The target was a phage-like protein from Pseudomonadaceae, or possibly one domain of it. Its site combined strands, the loop between them and a nearby helical patch.

Target sequence: MTHRQTYTVLIPFPTGGGHWSTVGEELDLLDIEASALRTAGRLELTSVLAAKDTTPAKKATTKKAD

The binder was an antibody Fv, numbered sequentially along each of its heavy and light chains.

Starting design: VH: QVQLVQSGAEVKKPGSSVKVSCKASGGTSIIYLISWVRQAPGQGLEWMGWIIIRYGLTNYAQKFQGRVIITADESSNTAYMELNSLKSEDTAVYYCAKKGSYRGPSGHIVYVFGLGIWGQGTMVTVSS VL: DIVLTQTPLSLPVSLGDQASISCRSSQSVVNSNGDTLLHWYLQKPGQSPKLLIYKVSNRYSGVPDRFSGSGSGTDFTLKISRVEAEDLGVYFCSQLVPGDRYTFGAGTKLELK

All structures and binding changes here were computed, not observed. Each candidate was built on the best design so far, the incumbent, and compared with it. Binder residues are labelled heavy or light, and unlabelled residues belong to the target.

## Light L37I

The light L37I candidate, modelled with the target, was seemingly a weaker binder. The CDR-L1 leucine had rested against T22. Isoleucine branches closer to the backbone and may have fitted less well, but no reliable pose emerged to show this.

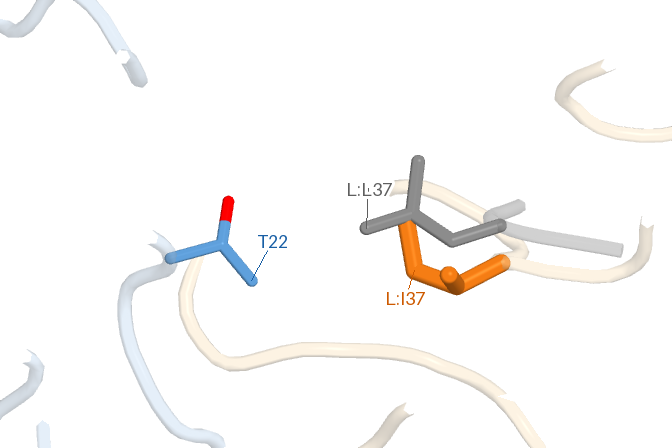
Light L37I overlaid on the earlier pose near T22, with the old side chain gray, the new one orange and target residues blue. Each close-up shows one of several predicted models, with close polar atoms joined by dashes; some don't hold up in repeat predictions, and the text doesn't count them.

## Heavy S101A/light V97G

Predicted binding after heavy S101A/light V97G was about unchanged, and the incumbent stayed. Heavy S101, in CDR-H3, had hydrogen-bonded to D66, whereas alanine only grazed A65 and D66. Light position 97 made no lasting contact either way. The bonds to the target's tail were apparently dispensable.

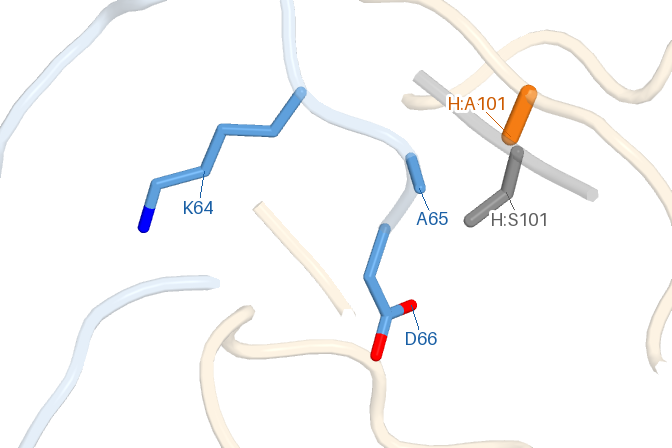
Heavy S101A with target K64, A65 and D66.

## Heavy K99G

Heavy K99G was predicted to be unfavorable. The CDR-H3 lysine had donated a hydrogen bond to the backbone of V23. Glycine has no side chain to do so and also loosens a loop, either of which could explain why the model found no dependable pose.

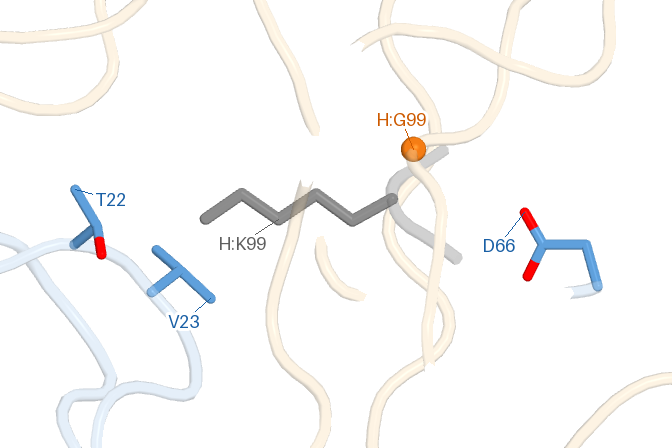
Heavy K99G with target T22, V23 and D66.

## Light P98L

The light P98L candidate was expected to engage the target less strongly than the incumbent did. The CDR-L3 proline had lain against W20. Leucine's branched shape may have suited that spot poorly, although the pose was too uncertain to tell.

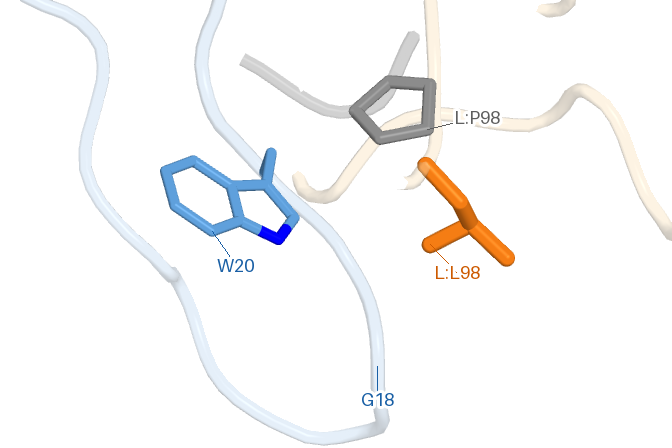
Light P98L overlaid on the earlier pose near G18 and W20.

## Heavy L57E/F113L

In the model, heavy L57E/F113L appeared to be a stronger binder, and it became the incumbent. At heavy 57, in CDR-H2, glutamate kept leucine's contact with I11 and added a salt bridge to R42. At heavy 113, in CDR-H3, leucine covered T22, G24 and E25 as phenylalanine had. Light S32 and N33 lost hydrogen bonds to E25. The new charge pair plausibly helped, but neither substitution was tested alone.

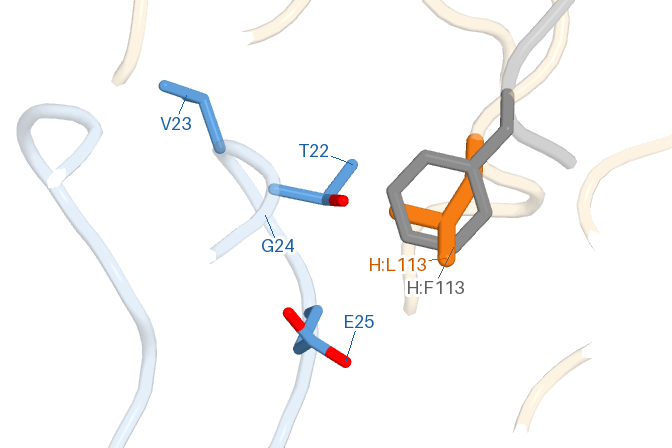
Heavy F113L with target T22, V23, G24 and E25.

## Heavy I30V/S106Y

Computed binding fell after heavy I30V/S106Y. Valine at heavy 30, in CDR-H1, still touched L49 and K52, while neither residue at heavy 106, in CDR-H3, held a contact. Light P98 even gained packing on W20, so the contacts did not explain the decline.

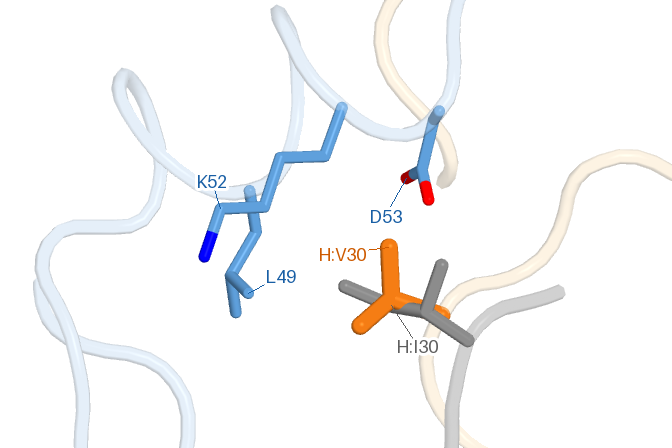
Heavy I30V with target L49, K52 and D53.

## Heavy Y111Q/light D100S

Heavy Y111Q/light D100S was strongly unfavorable in the prediction. Heavy Y111, in CDR-H3, had lain over G24, where the lack of a side chain leaves room for a ring. Light D100, in CDR-L3, had touched P12, T22 and V23 and hydrogen-bonded to the V23 backbone. No credible pose remained, and either loss could have been responsible.

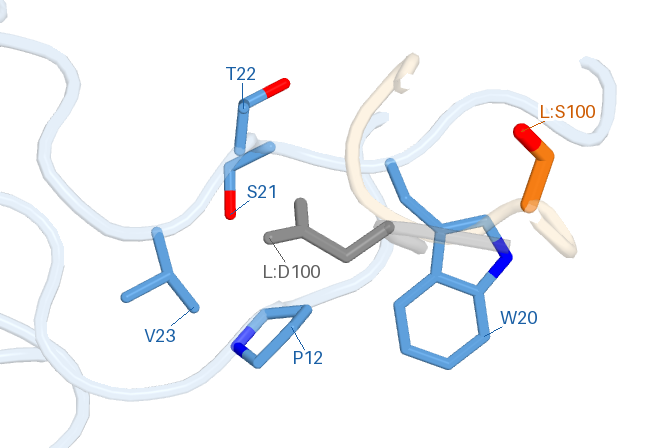
Light D100S overlaid on the earlier pose near P12 and W20 to V23.

## Light L96E

The light L96E candidate was modelled as binding less strongly than the incumbent. The CDR-L3 leucine had packed against T22, which glutamate hardly reached. The pose moved, and light N33 lost contact with L27. A charge was probably a poor replacement for nonpolar packing here.

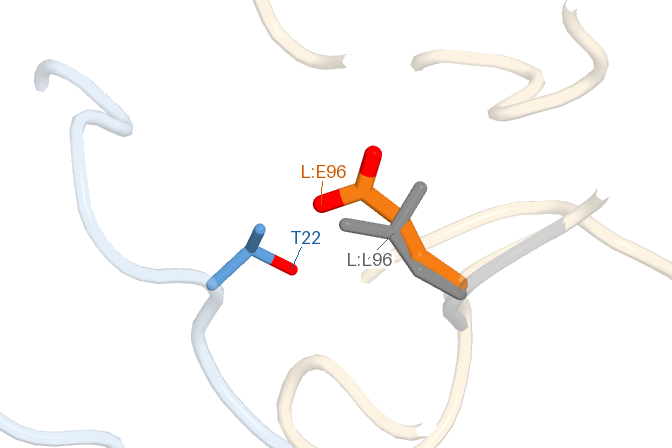
Light L96E near T22, with the old binder overlaid on the new pose.

## Heavy Y32N/light P98M

Modelled with the target, heavy Y32N/light P98M was seemingly a stronger binder, and it took over as incumbent. Heavy 32, in CDR-H1, had no stable contact before or after. Light P98 had by now only brushed W20, whereas methionine settled against G18 and H19. Elsewhere, light L37 lost its packing on T22 and light D100 its packing on V23. Flexible, unbranched methionine may have fitted where leucine had not, though the heavy substitution could also have contributed.

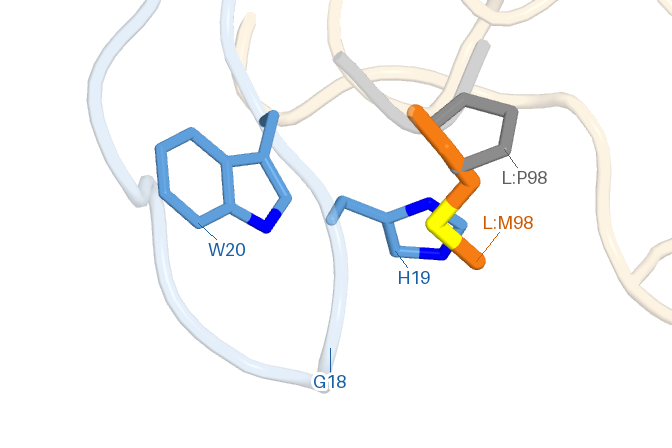
Light P98M with target G18, H19 and W20.

## Light Y60E

Predicted binding after light Y60E stayed about level, so it was not kept. The CDR-L2 tyrosine had skimmed A65, and glutamate skimmed T62. In a shifted pose, CDR-H3 gained contacts with T55, K58 and the A50 backbone, while heavy H108 left A50 and light N33 left L27. These changes may have cancelled out.

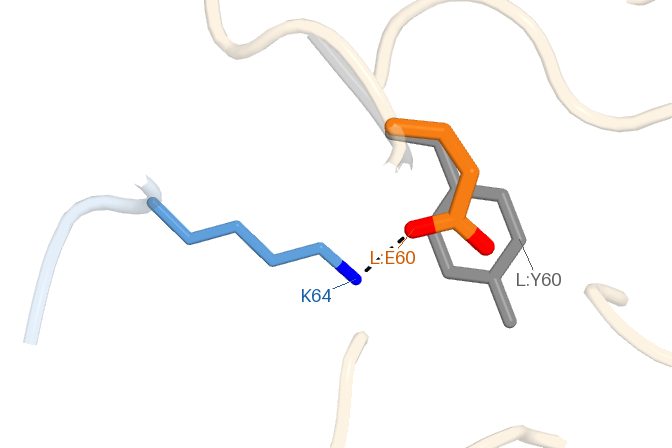
Light Y60E near K64, with the old binder overlaid on the new pose.

## Heavy Y55N

Heavy Y55N was computed to be favorable and was carried forward. The CDR-H2 tyrosine had pressed against I11, which asparagine scarcely touched. Light N31 gained a hydrogen bond to T22, light L37 regained T22 and light M98 packed against W20, while heavy E57 lost I11 and light D100 lost T22. Removing a bulky ring may have let the light chain seat better.

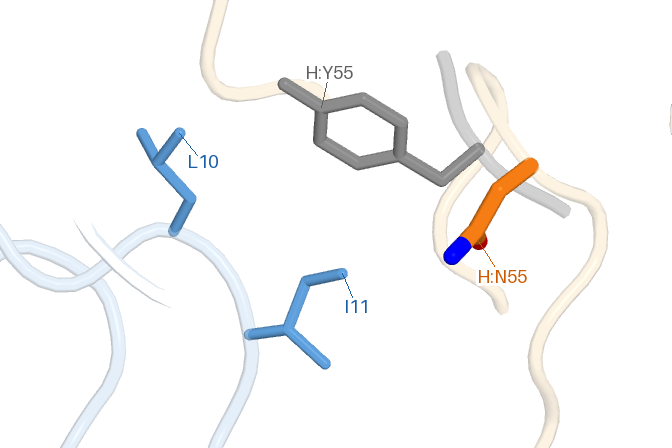
Heavy Y55N with target L10 and I11.

## Heavy T28H

The heavy T28H candidate was expected to bind about as strongly as the incumbent, which stayed. Both residues at this CDR-H1 position merely grazed D53, as suits a peripheral site. Light L96 gained contact with T22 without evident benefit.

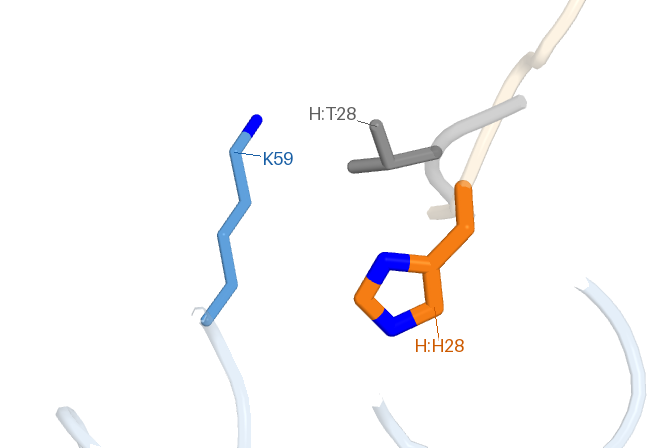
Heavy T28H near K59, with the old binder overlaid on the new pose.

## Heavy I52V/light D100L

In the model, heavy I52V/light D100L appeared to be a much weaker binder. Heavy I52, in CDR-H2, had packed against I11, and valine offered less reach. Light D100 had touched P12 and V23, and leucine's side chain could not replace its hydrogen bond to the V23 backbone. No trustworthy pose emerged, and the two effects could not be separated.

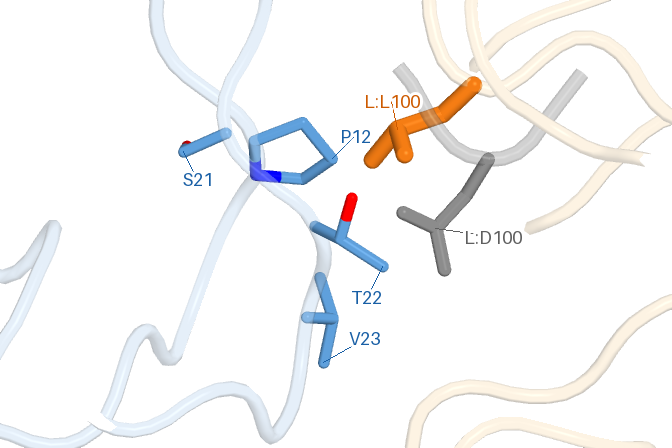
Light D100L overlaid on the earlier pose near P12, S21, T22 and V23.

## Heavy I52D/light G99S

Computed binding dropped sharply after heavy I52D/light G99S, leaving the pose unresolved. Aspartate put a charge where isoleucine had met nonpolar I11. Serine added a side chain in CDR-L3 where glycine had lightly touched P12, W20 and S21. Either polarity or crowding could have done the damage.

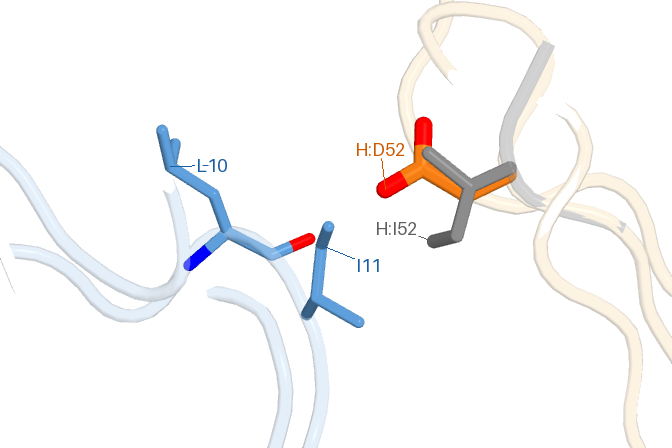
Heavy I52D overlaid on the earlier pose near L10 and I11.

## Heavy E57A/L113G

Heavy E57A/L113G was predicted to be unfavorable. Alanine gave up the R42 salt bridge, and glycine gave up the packing across T22, G24 and E25. Light-chain contacts were also reshuffled, with gains and losses. The result suggested that at least one of the two deleted interactions mattered.

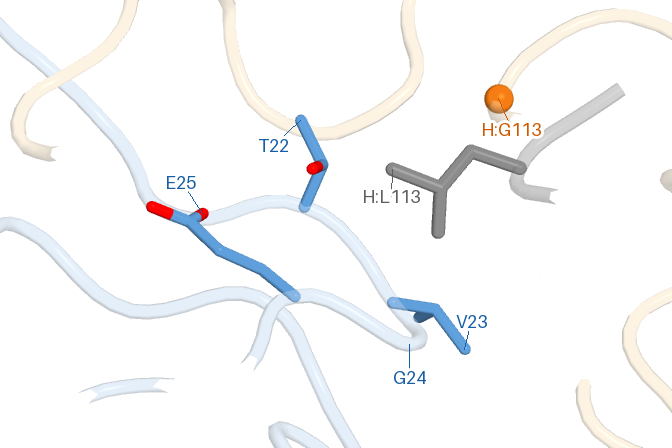
Heavy L113G with target T22, V23, G24 and E25.

## Heavy I31T

The heavy I31T candidate was modelled as engaging the target less strongly than the incumbent did. The CDR-H1 isoleucine had packed against L10, but the smaller, polar threonine made no lasting contact. Heavy I109 also lost D53. Light L96 and D100 gained contact with T22, apparently too little to offset the lost hydrophobic pairing.

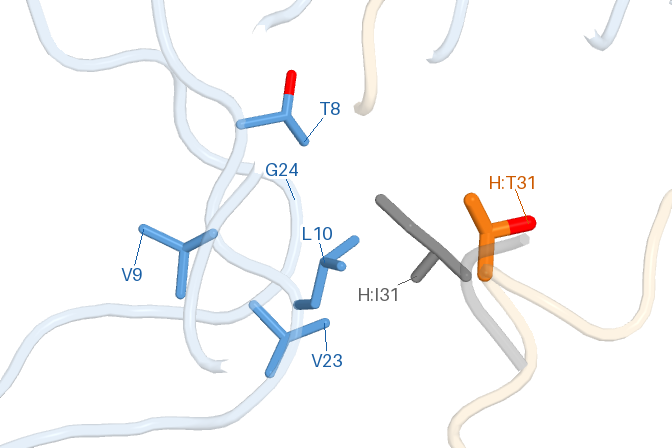
Heavy I31T with target T8, V9, L10, V23 and G24.

## Heavy R54Y/I109L

Modelled with the target, heavy R54Y/I109L was seemingly no different as a binder and was not kept. Arginine at heavy 54, in CDR-H2, had held no contact, and tyrosine only brushed L10, I11 and G41. At heavy 109, in CDR-H3, leucine lay against D53 as isoleucine had, so little changed at the interface.

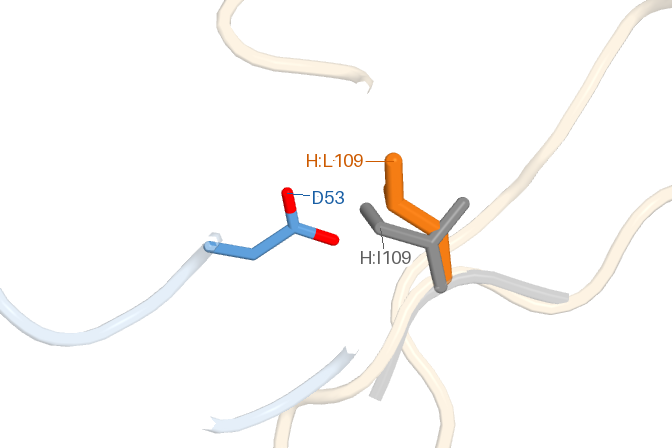
Heavy I109L with target D53.

## Heavy I31F/light D100L

Predicted binding after heavy I31F/light D100L was greatly reduced, and the model settled on no reliable pose. Phenylalanine may have been too bulky for isoleucine's place against L10, while leucine again removed the aspartate that bonded to V23. Every candidate lacking light D100 fared much worse, which implicated that residue, although each carried a second substitution.

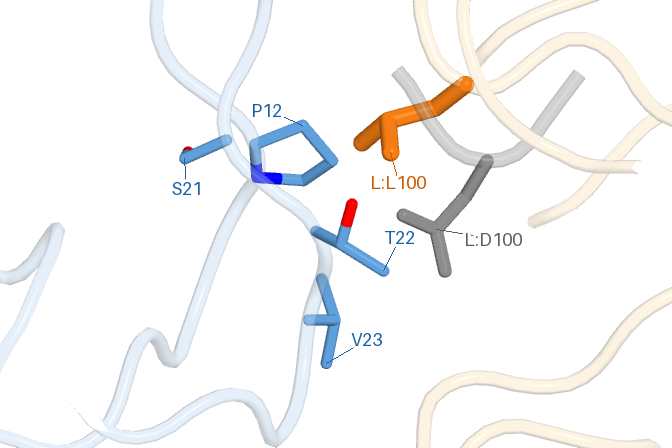
Light D100L overlaid on the earlier pose beside P12 and S21 to V23.

## What the predictions favored

The best design carried heavy Y32N/Y55N/L57E/F113L and light P98M. It was predicted to bind far better than the starting design, with moderate confidence in its modelled interface.

Final design: VH: QVQLVQSGAEVKKPGSSVKVSCKASGGTSIINLISWVRQAPGQGLEWMGWIIIRNGETNYAQKFQGRVIITADESSNTAYMELNSLKSEDTAVYYCAKKGSYRGPSGHIVYVLGLGIWGQGTMVTVSS VL: DIVLTQTPLSLPVSLGDQASISCRSSQSVVNSNGDTLLHWYLQKPGQSPKLLIYKVSNRYSGVPDRFSGSGSGTDFTLKISRVEAEDLGVYFCSQLVMGDRYTFGAGTKLELK

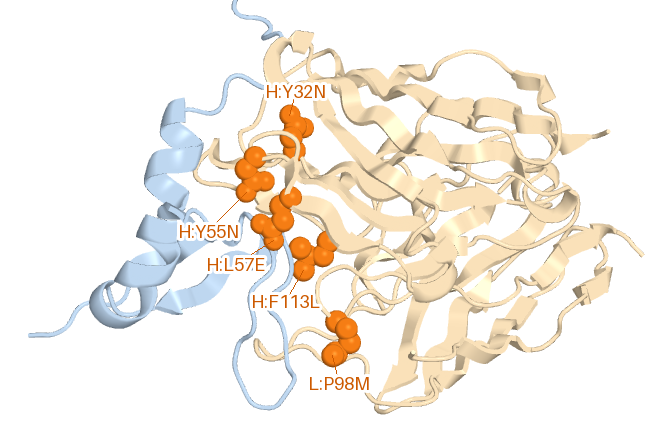
The final complex, with the target pale blue, the binder pale orange and side chains that differ from the start as orange spheres.

The predictions favored a polar center with fitted nonpolar contacts around it. Heavy K99 and light D100 hydrogen-bonded to the V23 backbone, and light N31, S32 and N33 added bonds among T15, T22, E25 and E26. Isoleucines at heavy 31 and 52 met L10 and I11, leucine at light 37 met T22, and heavy Y111 and L113 covered the region around G24. An acid at heavy 57 facing R42 and methionine at light 98 near W20 also appeared to suit the target, though both arrived with other substitutions. At heavy 55, asparagine was preferred to tyrosine.

Extra contacts with the target's tail brought no predicted gain. The predictions argued against removing the V23 hydrogen bonds, placing polar or charged groups at heavy 31, heavy 52 or light 96, and assuming that one hydrophobic side chain could stand in for another at light 37 or 98.